Client: My target is the SAM-dependent DNA methyltransferase of Avibacterium paragallinarum: MTALLPKESFEPEKKILEPSCGTGNFLYDILNRKLCKILVGPKRPYYKVLNMYQALASVYGVDIQLDNVIECQQRLKSLFYERLAMLHVKPFDYFVDHVLINNIRRGNALEDAFTFIDVEIVFKDRDIGIKVEKDSFA

The starting minibinder has 82 residues: MDSELKKGDMRMFVFEDEDGYLLFMLFVPEKKKLIIHIYDEEKFEELDENADILSVEISSDSADEEDIEKAKEKAREYIRSR

The two are predicted to dock like this:
Amino acid sequence: MTALLPKESFEPEKKILEPSCGTGNFLYDILNRKLCKILVGPKRPYYKVLNMYQALASVYGVDIQLDNVIECQQRLKSLFYERLAMLHVKPFDYFVDHVLINNIRRGNALEDAFTFIDVEIVFKDRDIGIKVEKDSFA
Amino acid sequence: MDSELKKGDMRMFVFEDEDGYLLFMLFVPEKKKLIIHIYDEEKFEELDENADILSVEISSDSADEEDIEKAKEKAREYIRSR
């Protein structure tokens, strides 16, 4: 249960890795808590949308069984779409799929090296954007 | 955005248009496209799945300022033609 985690763990940008994620029960709970926090927060709706994409990209999972990985990806995708629809915004399917396929991986967390993607909200002048970078866990 | 963005990086942008529209843009480098979702700010808080969607082809695998401005202009033309 995520009740044992500090409150700052649910900030959209805080990265959380589950090295044996199974079908994603823990990651699902984390993402749900992040998305709910964003939705009830005070920011303007378009900031909420950007924060939700950031939150989606902040959960990382590895599991040895491909069926588990696929189910985890689908559960996280469904959750994200449900929450995004509350803001009356259509998802960018390509972005969502790109994040999930790169951050929820099949493999052995003890033996394999993974390159994940990271998402950062960038402000410059009048522009707000998301930058996608690749990260490696050392 | 400055030179810190790498060629081929996927990017998402949000613009508030002068005419009261909100534009969400996704740059998909492997497709050389800017995909634009257009929302009327007043309708943004309604349950409405009818956001307008445009795709703008670009000639490169980077979305420079010129490409972004062309995409904004196409969105503006679309909005005014409705």

What does the site look like?

Consultant: The binder's sheet covers a hydrophobic patch formed by target Tyr46, Leu50, Tyr53, Phe92 and Phe95, and its first strand pairs with target Ile128 and Ile130. Target Arg44 and Lys90 add positive charge from nearby loops. Every structure and effect here comes from computational prediction, not measurement.

Client: Any binding benefit from Tyr78Lys in the binder?

Consultant: Yes, a predicted benefit. Position 78 lies in the second helix, and neither side chain keeps contact with the target, so direct contacts don't explain the gain. This mutant becomes the parent sequence, on which further edits are made.

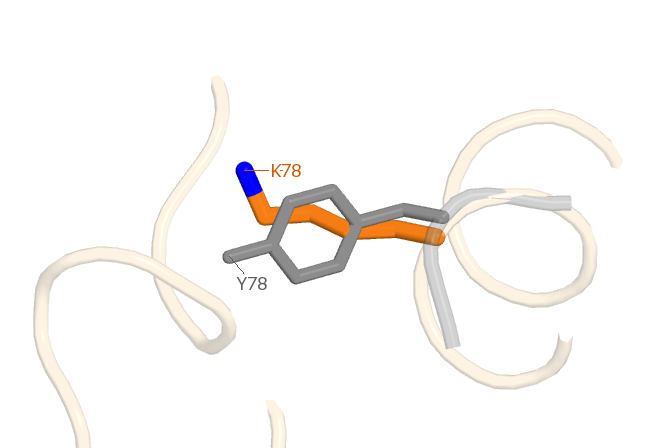
Tyr78Lys, with the old side chain gray and the new one orange; target residues, blue in close-ups, are too distant to appear. These views use one predicted model apiece and draw its polar contacts as dashes; a bond that most other predictions lack is treated as absent in the text.

Client: Is the binder worse after Ser3Gln than the parent sequence is?

Consultant: No, it's predicted to bind about the same. Binder Ser3, in a loop, only grazes target Glu120, Val122 and Lys131, and glutamine finds no lasting partner. Serine stays.

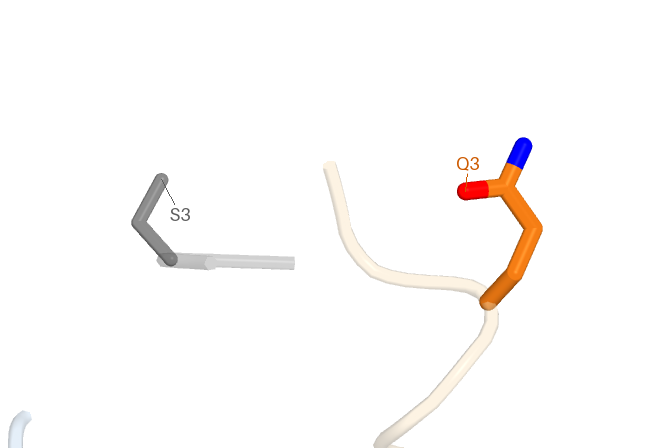
Ser3Gln, with the old binder laid onto the new pose and no target residue near enough to draw.

Client: Is Leu22Phe/His37Gln neutral as far as binding goes?

Consultant: No, it's predicted to be detrimental. Position 22, in the second strand, still rests on target Tyr46. In the third strand, Gln37 keeps target Phe92 but trades packing against Lys90 for a hydrogen bond to its backbone. Neither edit can be singled out.

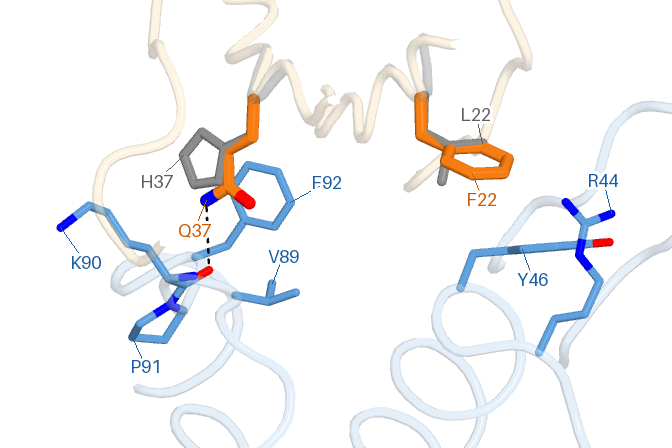
Leu22Phe/His37Gln beside target Arg44, Tyr46, Lys90 and Phe92.

Client: True or false: Met12Lys/Phe24Ala makes a weaker binder.

Consultant: True, far weaker in the prediction, with no reliable pose. In the parent sequence, first-strand Met12 nestles among target Tyr53, Phe92, Phe95 and Ile130, while second-strand Phe24 meets target Tyr46, Val49 and Phe92. Adding a charge while removing a ring probably disrupts this hydrophobic core.

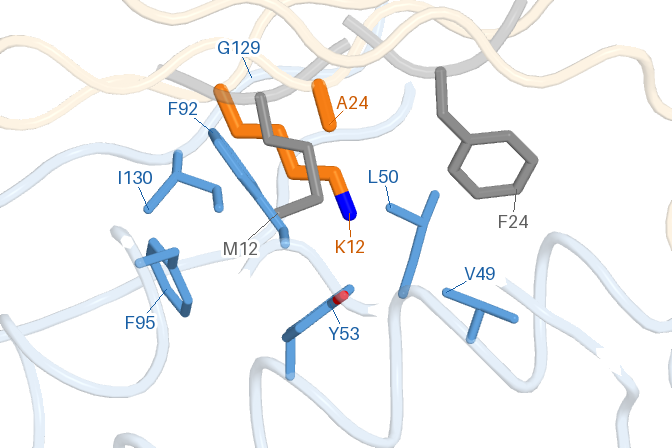
Met12Lys/Phe24Ala with target Val49, Tyr53, Phe92, Phe95 and Ile130.

Client: How does Asp2Arg/Ile35Tyr stack up against the parent sequence?

Consultant: Behind it on predicted binding. Loop position 2 loses a backbone hydrogen bond with target Lys131, while third-strand position 35 still meets target Phe92, now with a bulkier side chain. Either change could be responsible.

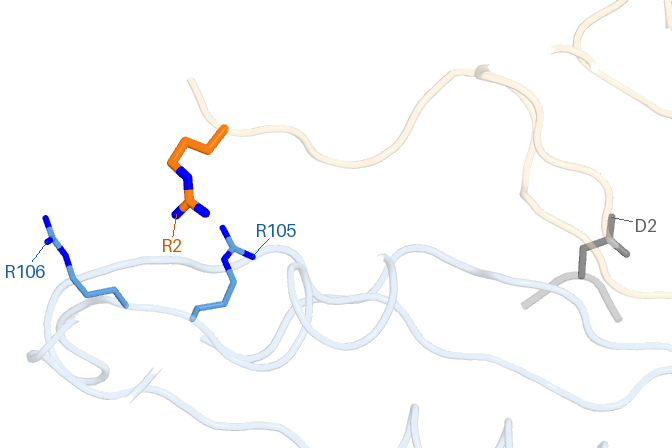
Asp2Arg near target Arg105 and Arg106, with the old binder laid onto the new pose.

Client: Does the Tyr39Leu mutant bind less well than the parent sequence?

Consultant: Yes, less well, as modelled. Binder Tyr39, in the third strand, lies against target Val89 and hydrogen-bonds to the backbone of Lys90. Leucine only brushes target His88 and Val89, so its shorter reach and missing hydroxyl probably account for the loss.

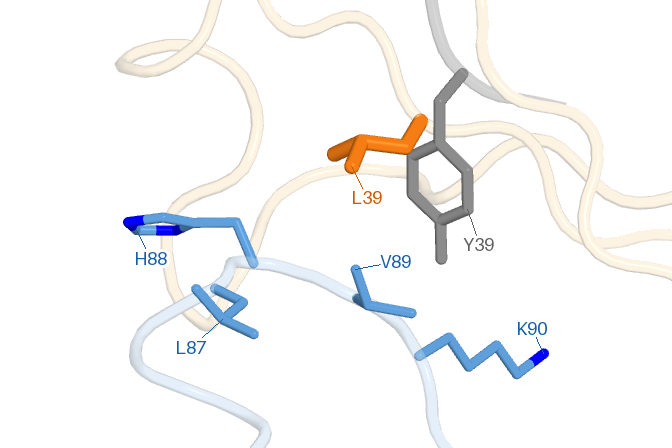
Tyr39Leu beside target Leu87, His88, Val89 and Lys90.

Client: Any binding benefit from Leu26Val/Tyr39Ile?

Consultant: None, it's a predicted liability. Second-strand Val26 still reaches target Phe92 and Phe95, but Ile39 hardly meets target Val89 and loses the bond to Lys90. The binder also shifts its pose. Position 39 is a plausible culprit, though valine may contribute.

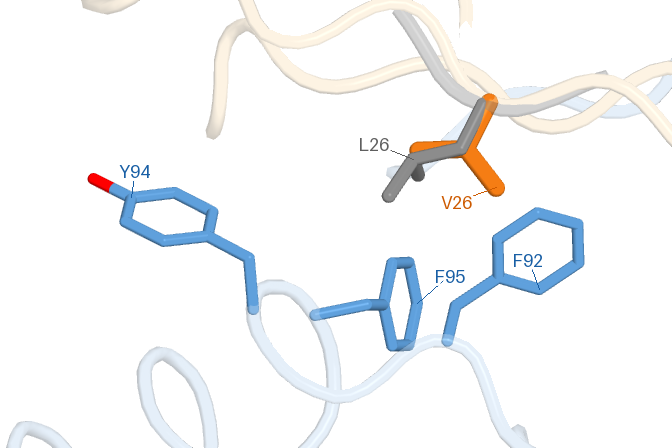
Leu26Val with target Phe92, Tyr94 and Phe95.

Client: Is the binder worse after Met12Lys alone?

Consultant: Yes, it's predicted to bind far worse, and it can't be placed with confidence. This edit does great damage even with binder Phe24 intact. Lysine is long and flexible like methionine, but burying its charge among target Tyr53, Phe92, Phe95 and Ile130 is probably too costly.

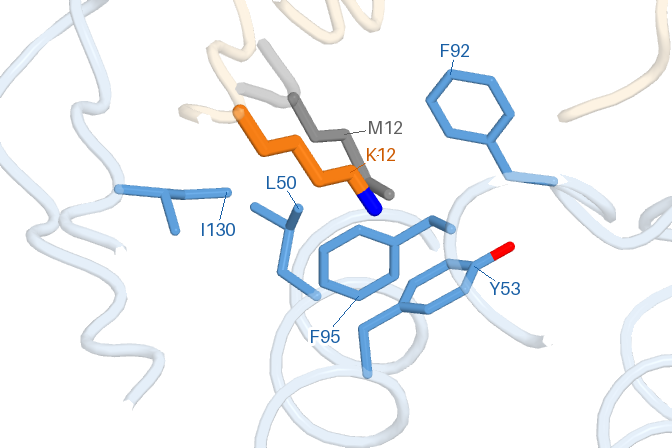
Met12Lys with target Leu50, Tyr53, Phe92, Phe95 and Ile130.

Client: Is Met10Trp/Glu16Tyr a neutral change?

Consultant: No, the prediction is that it's detrimental. Loop residue Trp10 keeps methionine's contacts with target Tyr94, Phe95, His98 and Val132, and adds a hydrogen bond to His98. First-strand Tyr16 leans on target Tyr46 but gives up glutamate's salt bridge to target Arg44. That loss may outweigh the additions, although the edits aren't separated here.

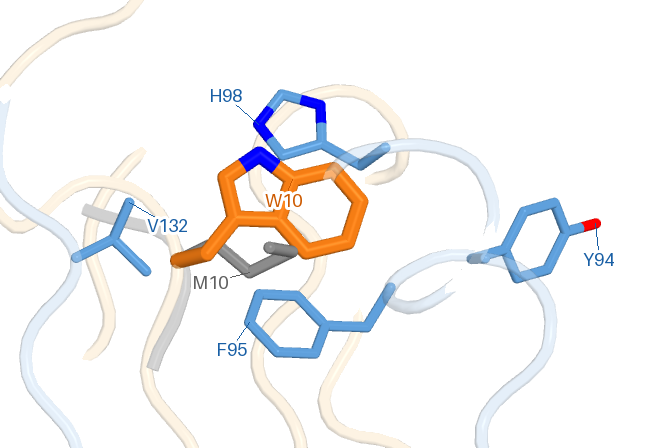
Met10Trp with target Tyr94, Phe95, His98 and Val132.

Client: True or false: Glu16Arg weakens binding.

Consultant: True, predicted binding weakens. Arginine lies against target Tyr46, but it replaces the salt bridge to target Arg44 with two positive charges close together. That suggests an acid suits binder position 16.

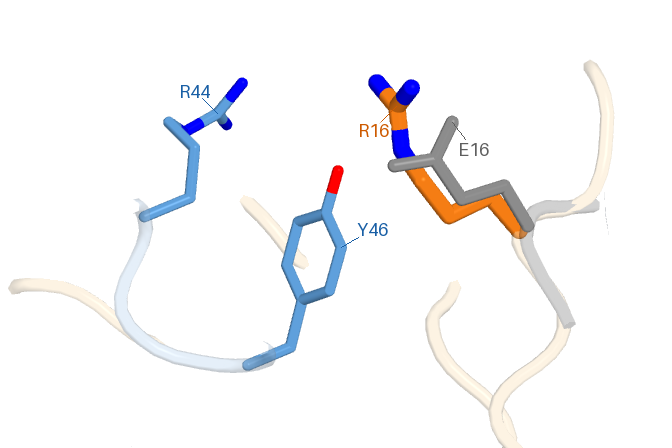
Glu16Arg beside target Arg44 and Tyr46.

Client: How does Met12Leu/His37Phe compare with the parent sequence?

Consultant: Far behind it in the prediction, with no dependable pose to read contacts from. Branched leucine may fit methionine's pocket poorly, or phenylalanine may crowd target Lys90 and Phe92, where histidine sits in the parent sequence. Both explanations are guesses.

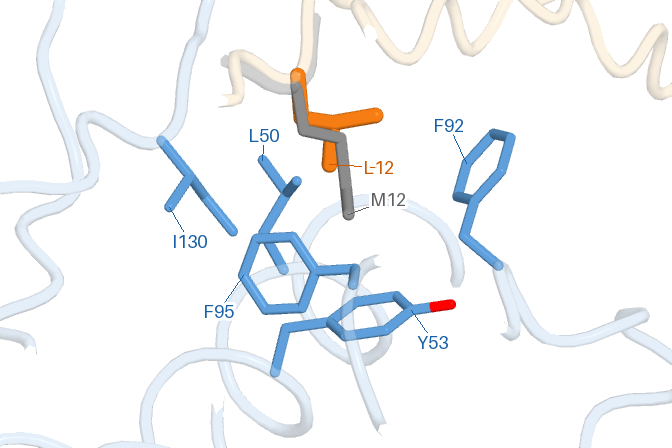
Met12Leu, laid onto the earlier design's pose, with target Leu50, Tyr53, Phe92, Phe95 and Ile130.

Client: Does the Phe24Gln mutant bind less well?

Consultant: Yes, it's expected to. Glutamine keeps contact with target Phe92 but loses Tyr46 and Val49. A smaller, polar side chain apparently can't span this hydrophobic surface as the ring does.

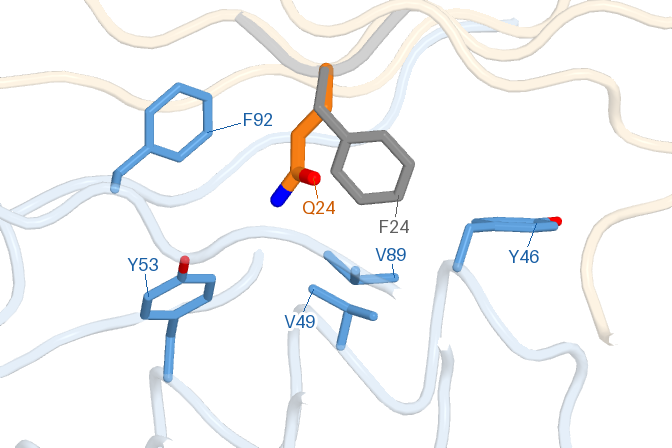
Phe24Gln with target Tyr46, Val49, Tyr53, Val89 and Phe92.

Client: Any benefit from Glu30Asp?

Consultant: No predicted benefit, and no harm. Either acid in this binder loop hydrogen-bonds to target Tyr94, so the shorter reach seems sufficient. The parent sequence keeps glutamate.

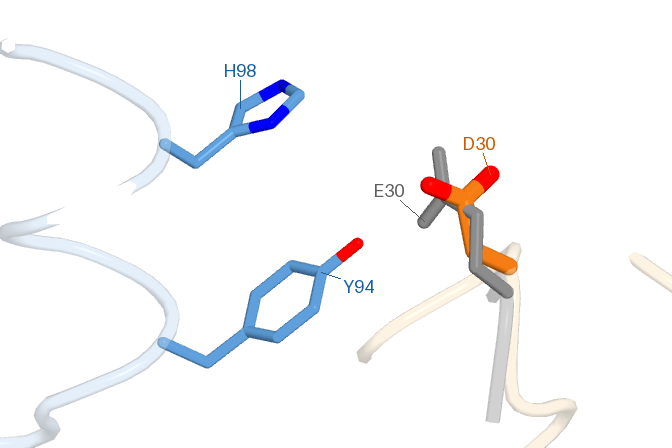
Glu30Asp beside target Tyr94 and His98.

Client: Is the binder worse after Ile35Phe/Lys72Met?

Consultant: Yes, its computed binding is worse. Phe35 touches target Phe92, as isoleucine does, while second-helix position 72 loses a faint contact with target Asp127. As with Ile35Tyr, a ring may be too bulky, but both come with another edit.

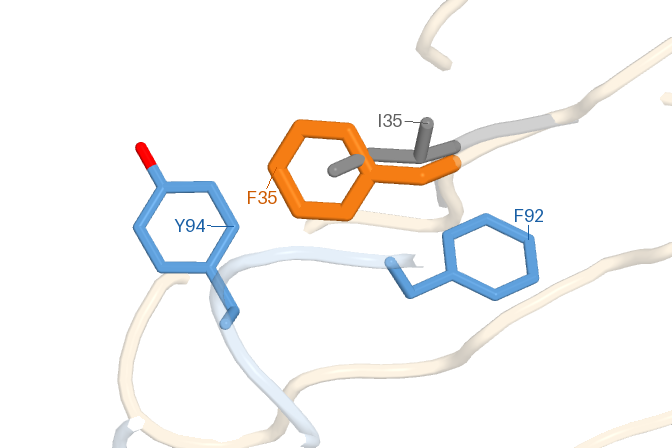
Ile35Phe beside target Phe92 and Tyr94.

Client: Is Tyr39Glu neutral for binding?

Consultant: No, it's predicted to be highly detrimental. Glutamate only skims target His88, Val89 and Lys90, losing both tyrosine's packing and its hydrogen bond. A carboxylate can't donate a bond to a backbone carbonyl as a hydroxyl can, and its charge may be unwelcome beside the valine.

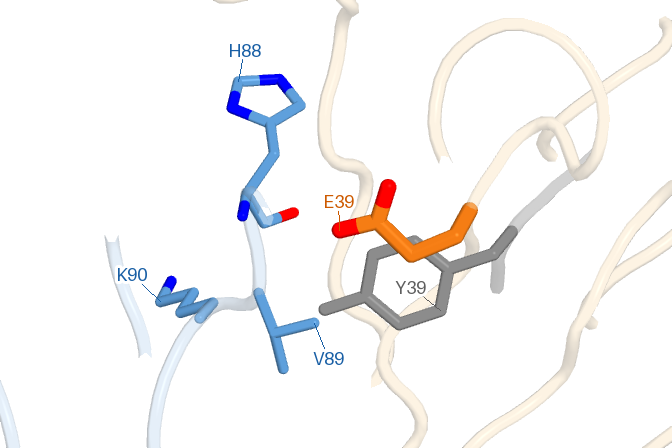
Tyr39Glu with target His88, Val89 and Lys90.

Client: True or false: Glu30Leu/Ile35Leu makes a weaker binder.

Consultant: True, according to the prediction. Leu30 can't make glutamate's hydrogen bond to target Tyr94, while Leu35 still meets target Phe92. A new salt bridge from binder Glu46 to target Lys90 doesn't rescue the mutant. The missing bond may be the cause, but the altered shape at 35 could matter too.

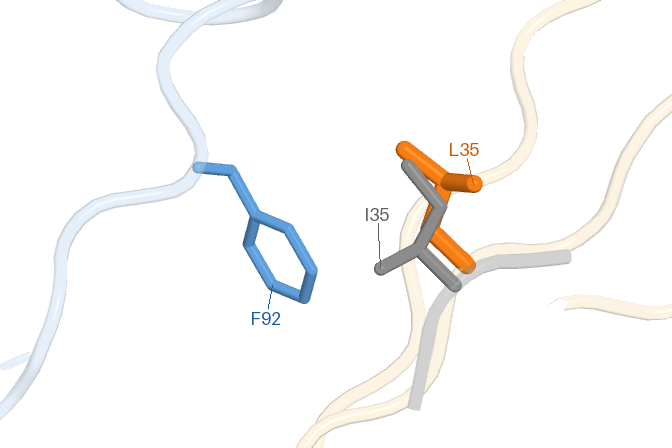
Ile35Leu beside target Phe92.

Client: How does Met10Glu stack up against the parent sequence?

Consultant: Behind it on modelled binding. Glutamate abandons target Tyr94, Phe95, His98 and Val132 and merely grazes Ile130. Binder Asp9 and Arg11 gain backbone bonds to the target's strand, but these apparently don't replace methionine's hydrophobic packing.

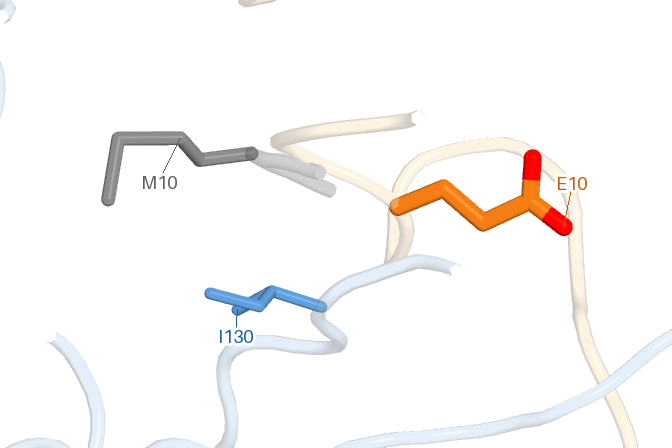
Met10Glu near target Ile130, with the old binder laid onto the new pose.

Client: Does Leu26Met/Tyr39Met bind less well than the parent sequence?

Consultant: Yes, far less well by prediction. Met26 retains target Phe92 and Phe95, and Met39 retains target Val89, but the bond to the Lys90 backbone is gone. Binder Lys31 also leaves target Tyr94. This fits the other Tyr39 replacements, though the size of the drop can't be assigned to one edit.

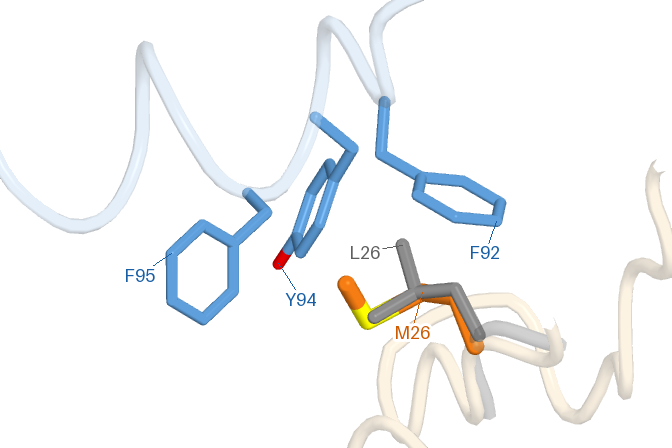
Leu26Met with target Phe92, Tyr94 and Phe95.

Client: Any binding benefit from His37Asn/Lys72Phe?

Consultant: Yes, a predicted benefit, and both edits join the parent sequence. Asn37 keeps target Phe92 but releases Lys90, and position 72 swaps a glancing contact with target Asp127 for one with Arg126. The gains appear elsewhere: binder Phe44 meets target Tyr46, binder Glu45 forms a salt bridge with target Arg44, and binder Leu47 reaches target Pro45. A smaller residue at 37 may let that stretch settle closer, but neither edit is tested alone.

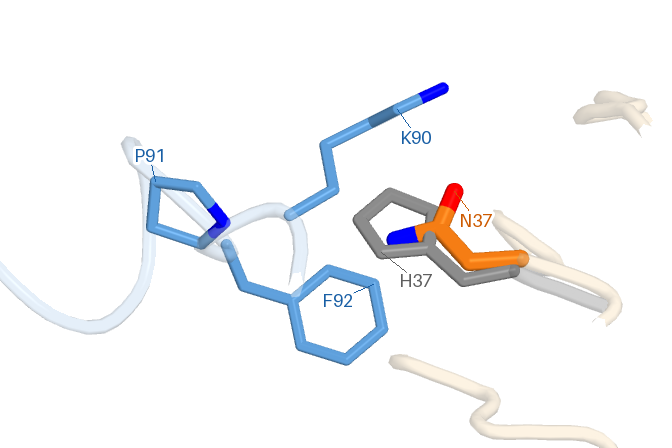
His37Asn beside target Lys90, Pro91 and Phe92.

Client: Which design comes out best overall?

Consultant: The one carrying His37Asn/Lys72Phe/Tyr78Lys, which has a confidently modelled interface and is predicted to bind far better than the start: MDSELKKGDMRMFVFEDEDGYLLFMLFVPEKKKLIINIYDEEKFEELDENADILSVEISSDSADEEDIEKAFEKAREKIRSR

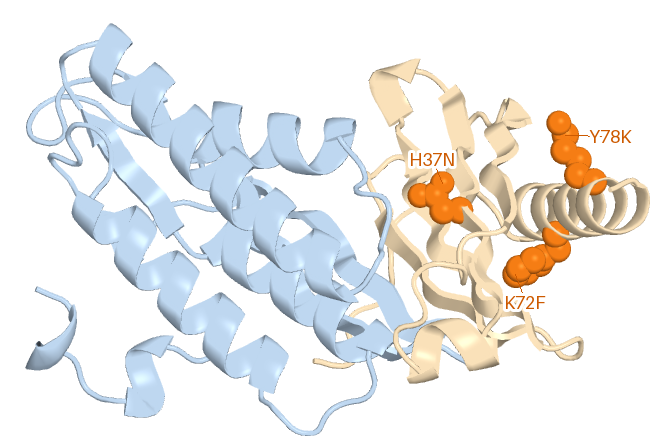
The final complex, with the target pale blue, the binder pale orange and side chains that differ from the start as orange spheres.

Client: So what does this target want from a binder?

Consultant: The predictions favor a hydrophobic face over its aromatic patch. That means methionine at binder position 12, in the pocket by target Tyr53 and Ile130, phenylalanine at 24 spanning target Tyr46 to Phe92, and a nonpolar side chain such as methionine at 10. Binder Leu26 and Ile35 seem worth keeping, though that evidence comes only from paired edits.

Around that core, they favor tyrosine at 39, which both packs and hydrogen-bonds against the target's loop, and an acid at 16 facing target Arg44. Either acid serves at 30, beside target Tyr94. Binder Lys78 and the Asn37/Phe72 pair are favored too, for less clear reasons.

They argue against lysine at 12, glutamate at 10 or glutamine at 24, all of which put polar groups on hydrophobic surface. They also discourage a positive charge at 16 and giving up the ring and hydroxyl of Tyr39.